# Designing a minibinder for a DUF3221 protein

The starting design is a 94-residue minibinder that rests two helices against a DUF3221 domain-containing protein from Bacillaceae.

Target: MRKMILLMTSISIFLVSCSGTKSFEGRISDIKKGYFEVDCSKEVLKDEKNSETAGYPCTVKLTDQTVFTDNHGKKLKARHFTTGLDIKVVLADRKKISKSKESRTVDASEIVLLN

Starting binder: SILGEQEAIIEKLKPLKPVRSVINKMIEALNAQTGPKSAADEALKKAVYAAFVVIGEPVIDLEDEYYALEDEYIAETGEPPEKDEATIALLESQ

The two are predicted to dock like this:
Amino acid sequence: MRKMILLMTSISIFLVSCSGTKSFEGRISDIKKGYFEVDCSKEVLKDEKNSETAGYPCTVKLTDQTVFTDNHGKKLKARHFTTGLDIKVVLADRKKISKSKESRTVDASEIVLLN
Amino acid sequence: SILGEQEAIIEKLKPLKPVRSVINKMIEALNAQTGPKSAADEALKKAVYAAFVVIGEPVIDLEDEYYALEDEYIAETGEPPEKDEATIALLESQ
């Protein structure tokens, strides 16, 4: 009895920790002061049965903590990036990214250039 | 002199920034394409992206040095150096 209750409690704790994403991949659609606009449609629509091809932009905020790298770990600067590049956005905090504008506004801890 | 060093940087930027701008326009054209993409299309896109980043390293370094010299000039004189129209256009280009 006591051992079975502890096991079920432990399983429940692990299930709660799986929500949201730590990162996503997308293409830069625009560059503004302080943020990248990134097509995050793949992440937004990953759980949809009838996924459309319509774009969902993410506002990816760049902070003084944001690190820029290439896919080999070489440090870059924000100005190495332009519209049309494919990137991996590593989020500052795990977040569920969905269709709402609030869910698509995120802080980046790292921007990785993908080729 | 500060102004002389800035002029030397502008001369180094003159051949580099137009090349970077052309590569950026190639990226825009590649991204505007629709329809199925071949393996050759993806390889070309990857090469063009790599070229944009590589040419960007000296451009970014030269621009950073240019503006560091501007800050030094302001610290010594109290005002920014005058720029002609061609210099402004070059610095504002991609």
């Amino acid at each position: 009895m006591r051992k079975m209750i502890l096991l079920m409690t432990s399983i429940s704790i692990f299930l709660v920790s799986c929500s949201g994403t730590k990162s996503f991949e997308g293409r830069i659609s625009d560059i503004k002061k302080g943020y990248f606009e990134v097509d995050c449609s793949k992440e937004v629509l990953k759980d949809e049965k009838n996924s459309e091809t319509a774009g969902y932009p993410c506002t990816v905020k760049l902070t003084d903590q944001t690190v820029f790298t290439d896919n080999h770990g070489k440090k870059l600067k924000a100005r190495h990036f332009t519209t049309g590049l494919d990137i991996k956005v590593v989020l500052a905090d795990r977040k569920k990214i969905s269709k709402s504008k609030e869910s698509r506004t995120v802080d980046a801890s790292e921007i990785v250039l993908l080729n | 002199s500060i102004l002389g060093e800035q002029e030397a940087i502008i001369e180094k930027l003159k051949p580099l920034k137009p090349v970077r701008s052309v590569i950026n326009k190639m990226i825009e054209a590649l991204n505007a394409q629709t329809g199925p993409k071949s393996a050759a299309d993806e390889a070309l896109k990857k090469a063009v992206y790599a070229a944009f980043v590589v040419i960007g390293e000296p451009v970014i370094d030269l621009e950073d040095e240019y503006y560091a010299l501007e800050d030094e000039y302001i610290a010594e004189t109290g005002e920014p150096p005058e720029k002609d129209e061609a210099t402004i256009a070059l610095l504002e280009s991609q």

Helix 1 meets target Arg79, Thr82 and Gly84, while helix 2 stretches from target Leu85 and Asn115 to the basic Lys74, Lys77 and Arg79. All structures and outcomes here come from computation, not experiment. Each round alters the working design, the best so far.

## Round 1

Problem: Binder Tyr49 touches target Gly84 and Leu85, hydrogen-bonding to the Gly84 backbone. What would you anticipate from Tyr49 to Phe?

Solution: A predicted decline, with no reliable pose. Phe lacks only the hydroxyl, which probably helps anchor the ring. Tyr49 stays.

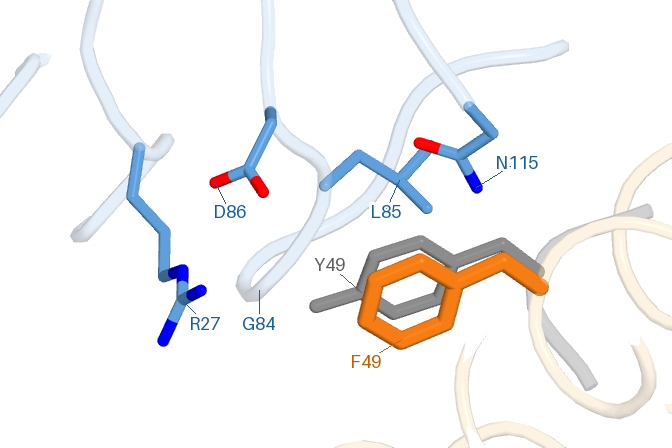
Tyr49 to Phe near target Gly84 and Leu85, with the old side chain gray, the new orange and target residues blue. In every panel, a dashed line is a polar contact in that particular model; a bond that most other predictions lack is treated as absent in the text.

## Round 2

Problem: Binder Asp64 forms salt bridges with target Lys77 and Arg79. What is expected of Asp64 to Asn?

Solution: Decline. The complex becomes uncertain, plausibly because neutral Asn cannot keep those bridges. Asp64 stays.

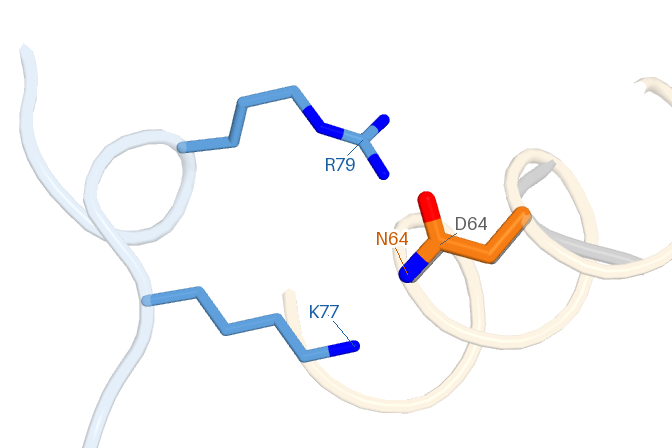
Asp64 to Asn, laid onto the earlier pose beside target Lys77 and Arg79.

## Round 3

Problem: Binder Ile27 rests against target Gly84. Is Ile27 to Glu a predicted improvement?

Solution: No, a step backward, without a dependable pose. Burying a charge against glycine is probably costly, and Ile27 remains.

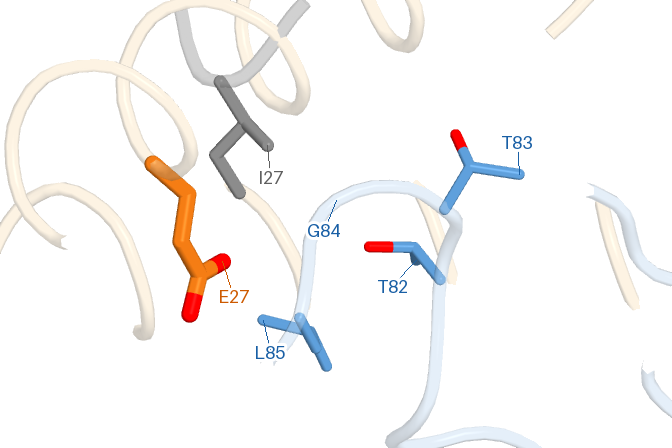
Ile27 to Glu near target Thr83, Gly84 and Leu85.

## Round 4

Problem: Binder Ala50 grazes target Asn115, Val53 touches target Leu113, and Glu57 pairs with target Lys74 and contacts His80. Up, down or flat: where do Ala50 to Gly, Val53 to Ile and Glu57 to Gln send predicted binding?

Solution: Flat. Gly50 loses touch, Ile53 adds contact with target His80, and Gln57 trades its salt bridge for a hydrogen bond to that histidine. Gains and losses may cancel, and none is kept.

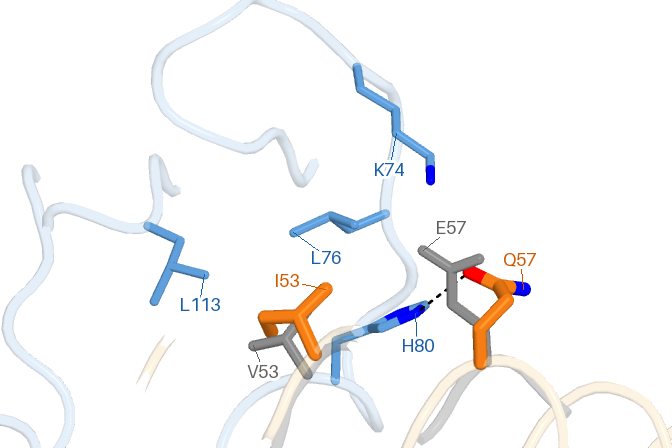
Val53 to Ile and Glu57 to Gln near target Lys74, His80 and Leu113.

## Round 5

Problem: Binder Phe52 touches target Thr82, Ile60 meets target Arg79 and His80, and Asp61 brushes target Lys77. What would you anticipate from Phe52 to Leu, Ile60 to Gly and Asp61 to Lys?

Solution: A predicted decline, with no trustworthy pose. Lost bulk or a positive charge near basic residues could be responsible. All are dropped.

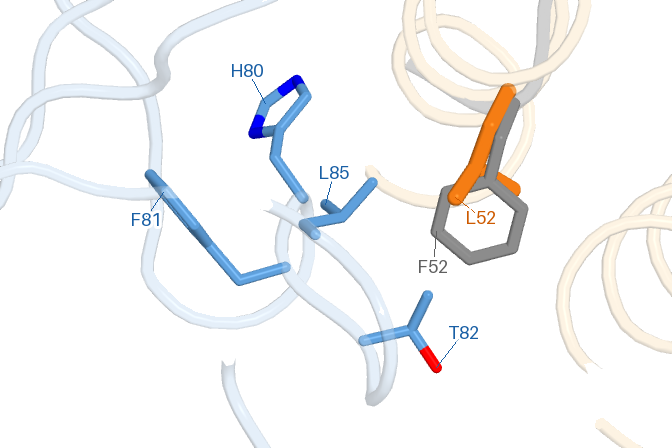
Phe52 to Leu, laid onto the earlier pose near target His80, Phe81 and Thr82.

## Round 6

Problem: Binder Val53 touches target Leu113, while Gly56 has no lasting contact. Which word describes the predicted effect of Val53 to Ala with Gly56 to Ser?

Solution: Improvement, and a large one. Ala53 loses contact, Ser56 grazes target His80, and binder Tyr49 releases its bond to target Gly84. Binder Asn24 and Glu28 gain hydrogen bonds to target Thr83, suggesting that helix 1 seats better. Both substitutions carry forward, their separate contributions unknown.

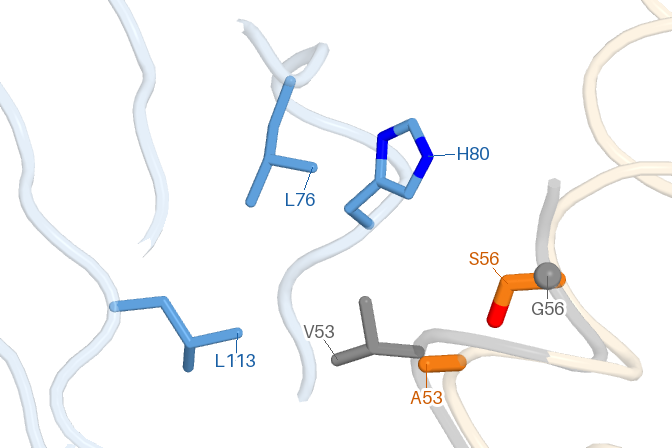
Val53 to Ala and Gly56 to Ser near target His80 and Leu113.

## Round 7

Problem: Binder Glu28 now hydrogen-bonds to target Thr83. Is Glu28 to Leu expected to beat the working design?

Solution: Yes, an improvement. Leu28 nestles against that threonine, whose methyl group may suit a nonpolar neighbor. Leu28 is kept.

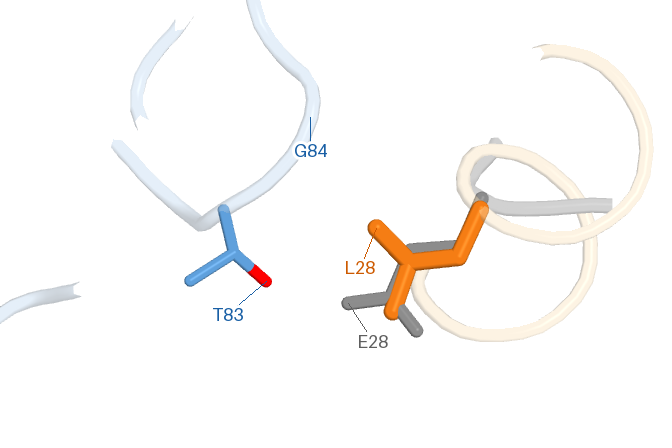
Glu28 to Leu beside target Thr83 and Gly84.

## Round 8

Problem: Binder Arg20 hydrogen-bonds to the backbone of target Arg79, and Ile60 touches target Arg79 and His80. Do Arg20 to Lys and Ile60 to Leu move predicted binding up, down or nowhere?

Solution: Far down, leaving no credible pose. Altered reach or branching may matter, but neither substitution is isolated. Both are discarded.

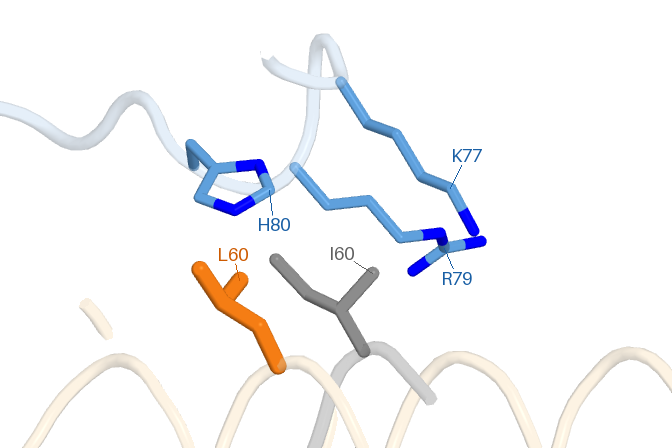
Ile60 to Leu near target Arg79 and His80.

## Round 9

Problem: Binder Glu57 pairs with target Lys74 and hydrogen-bonds to target His80. What would you anticipate from Glu57 to Asp?

Solution: A predicted decline. Asp57 keeps both interactions, so the contacts do not explain it. Glu57 stays.

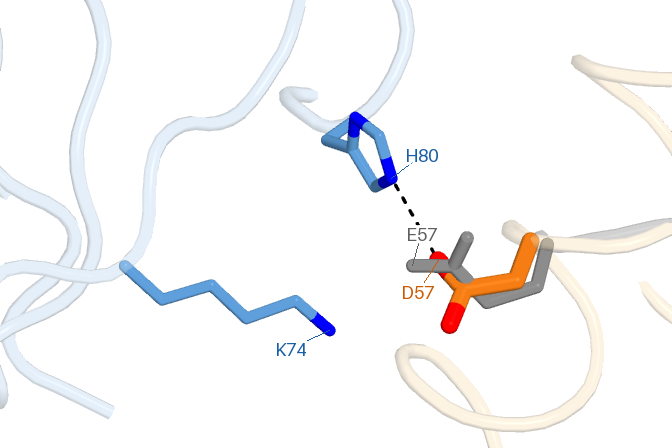
Glu57 to Asp beside target Lys74 and His80.

## Round 10

Problem: Binder Tyr49 contacts target Leu85 and Asn115, Glu57 holds target Lys74 and His80, and the loop residue Gln94 hydrogen-bonds to target Thr82. What is expected of Tyr49 to Glu, Glu57 to Met and Gln94 to Leu?

Solution: Decline, a steep one. No convincing pose emerges, perhaps because a ring, a salt bridge and polar bonds go together. None is kept.

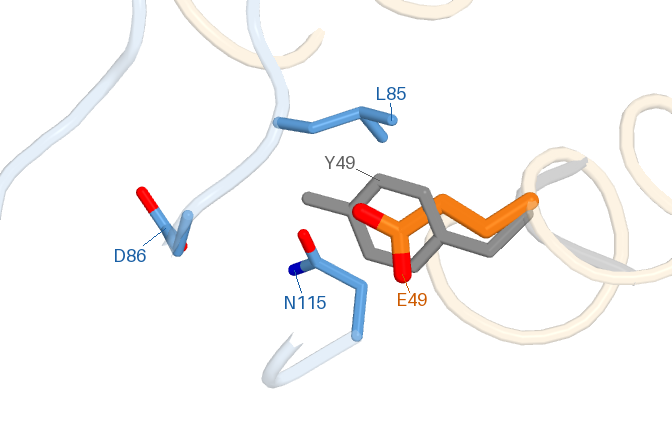
Tyr49 to Glu, laid onto the earlier pose near target Leu85 and Asn115.

## Round 11

Problem: Binder Phe52 lies against target Thr82 and Leu85. Is Phe52 to Leu alone a predicted improvement?

Solution: No, a long step backward, with the pose unresolved. Leu is also hydrophobic, so the ring's breadth probably matters. Phe52 remains.

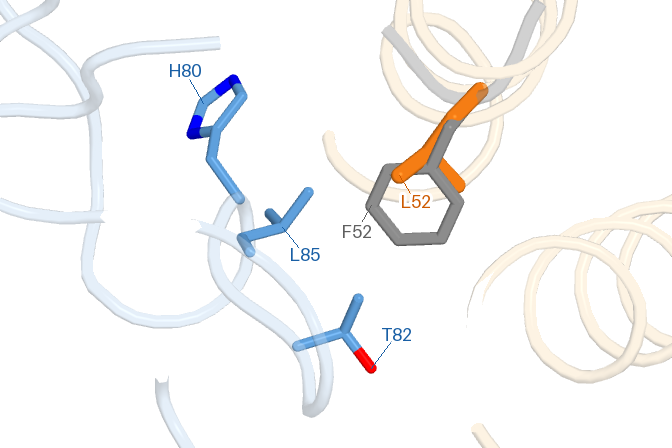
Phe52 to Leu, laid onto the earlier pose near target Thr82 and Leu85.

## Round 12

Problem: Binder Asn24 hydrogen-bonds to target Thr82 and Thr83, while Asn31 touches target Arg27 and bonds to the Gly84 backbone. Up, down or flat: what is predicted for Asn24 to Asp with Asn31 to Tyr?

Solution: Sharply down. Tyr31 reaches target Leu85 and Asn115, but the hydrogen bonds to target Thr83 and Gly84 vanish, as does binder Glu57's salt bridge. The added packing apparently cannot compensate, so both asparagines stay.

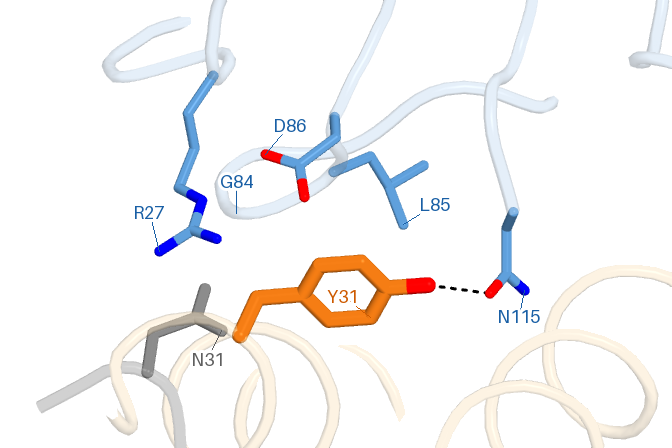
Asn31 to Tyr among target Arg27, Gly84, Leu85 and Asn115.

## Round 13

Problem: Binder Ala53 has no lasting contact, Glu57 holds target Lys74 and His80, and Ile60 touches target Arg79 and His80. What would you anticipate from Ala53 to Val, Glu57 to Asp and Ile60 to Gly?

Solution: A predicted improvement, in a shifted pose. Val53 meets target His80, Asp57 switches its salt bridge to target Arg79, and Gly60 only skims that arginine. Binder Tyr49 gains a bond to the target His80 backbone, while binder Arg20 loses its bond. Asp57 alone fared worse, so its value seems to depend on its neighbors, perhaps on room left by Gly60. All three carry forward.

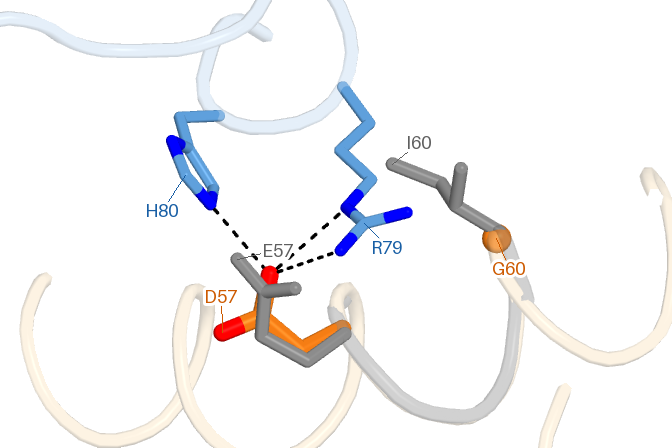
Glu57 to Asp and Ile60 to Gly near target Arg79 and His80, with the old binder laid onto the new pose.

## Round 14

Problem: Binder Asn24 bonds to target Thr82 and Thr83, Leu28 covers target Thr83, and Ser56 brushes target Arg79. Which word fits the prediction for Asn24 to Lys, Leu28 to Ala and Ser56 to Glu?

Solution: Decline. Glu56 leans on target Arg79, but Lys24 makes no hydrogen bonds and Ala28 hardly reaches the target. A looser hold on the threonines is a likely cause. All are dropped.

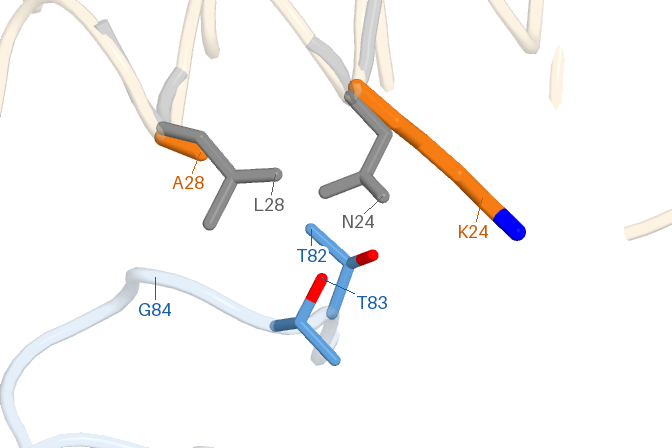
Asn24 to Lys and Leu28 to Ala near target Thr82 and Thr83.

## Round 15

Problem: Binder Phe52 contacts target His80, Phe81 and Thr82, Tyr67 has no steady partner, and Gln94 skims target Ile31, Thr82 and Thr83. Are Phe52 to Lys, Tyr67 to Lys and Gln94 to Asp together a predicted improvement?

Solution: No, a major setback, with no reliable pose. Given round 11, the missing ring is a suspect, though not isolated here. None is kept.

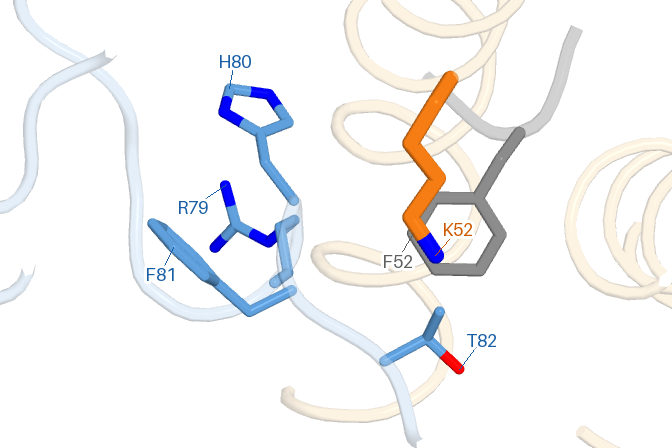
Phe52 to Lys near target His80, Phe81 and Thr82.

## Round 16

Problem: Binder Gly60 lightly touches target Arg79. Does Gly60 to Glu send predicted binding up, down or nowhere?

Solution: Far down. Glu60 presses against that arginine without forming a salt bridge, and binder Ser56 bonds to the arginine's backbone. In this pose, Glu may crowd the site or repel nearby binder acids. Gly60 stays.

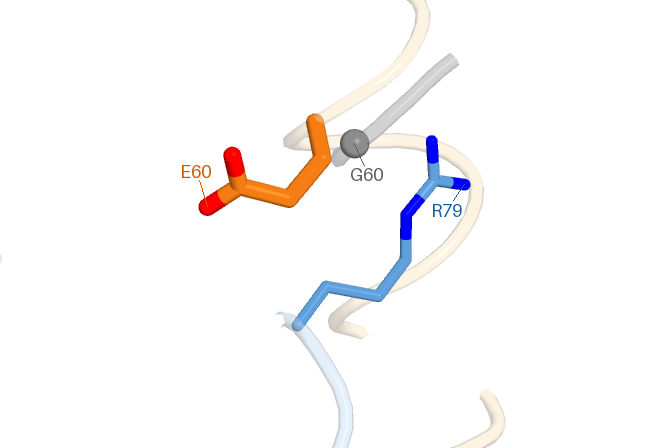
Gly60 to Glu beside target Arg79.

## Round 17

Problem: Binder Asn31 hydrogen-bonds to target Arg27 and the Gly84 backbone. What would you anticipate from Asn31 to Asp?

Solution: A predicted decline. Asp31 still contacts target Arg27 but loses the bond to target Gly84, probably because a carboxylate cannot donate as an amide does. Asn31 stays.

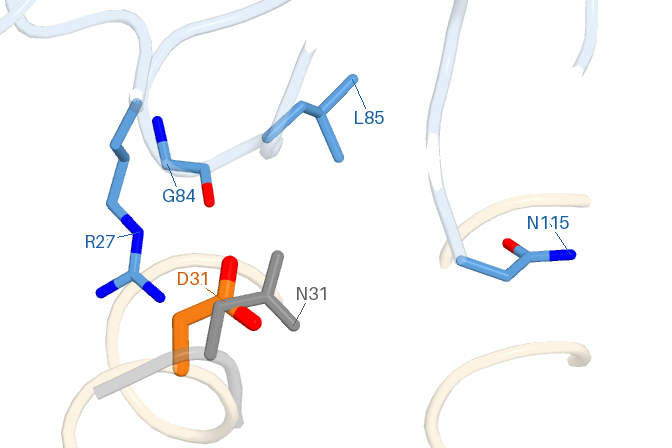
Asn31 to Asp near target Arg27 and Gly84.

## What the target wants

The best design comes from round 13, with a confidently modelled interface and far better predicted binding than the start. Its net substitutions are Glu28 to Leu, Gly56 to Ser, Glu57 to Asp and Ile60 to Gly.

Final binder: SILGEQEAIIEKLKPLKPVRSVINKMILALNAQTGPKSAADEALKKAVYAAFVVISDPVGDLEDEYYALEDEYIAETGEPPEKDEATIALLESQ

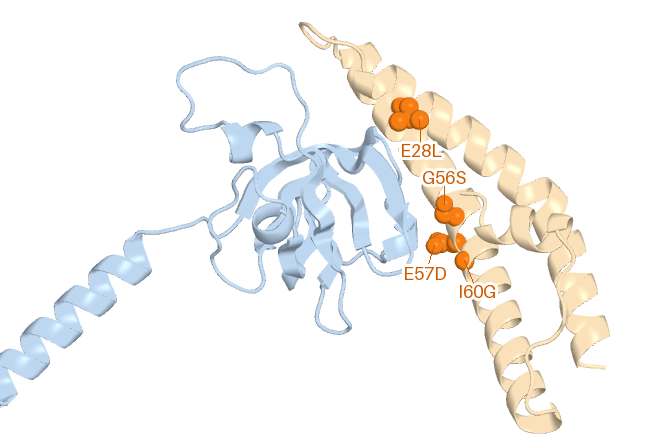
The final complex, with the target pale blue, the binder pale orange and side chains that differ from the start as orange spheres.

On helix 1, the predictions favor amides at binder positions 24 and 31, bonding to target Thr82, Thr83 and Gly84. Between them, nonpolar Ile27 and Leu28 cover target Leu85 and Thr83.

On helix 2, they favor aromatic Tyr49 and Phe52 across the target's His80 to Leu85 stretch, with Val53 beside target His80. Acidic Asp57 and Asp61 pair with target Arg79, in a pose that accompanies a small Ser56 and Gly60.

The predictions discourage removing Tyr49's hydroxyl, shrinking Phe52, or placing acids at binder positions 27, 31 and 60. A nearby target arginine does not by itself make an acid welcome.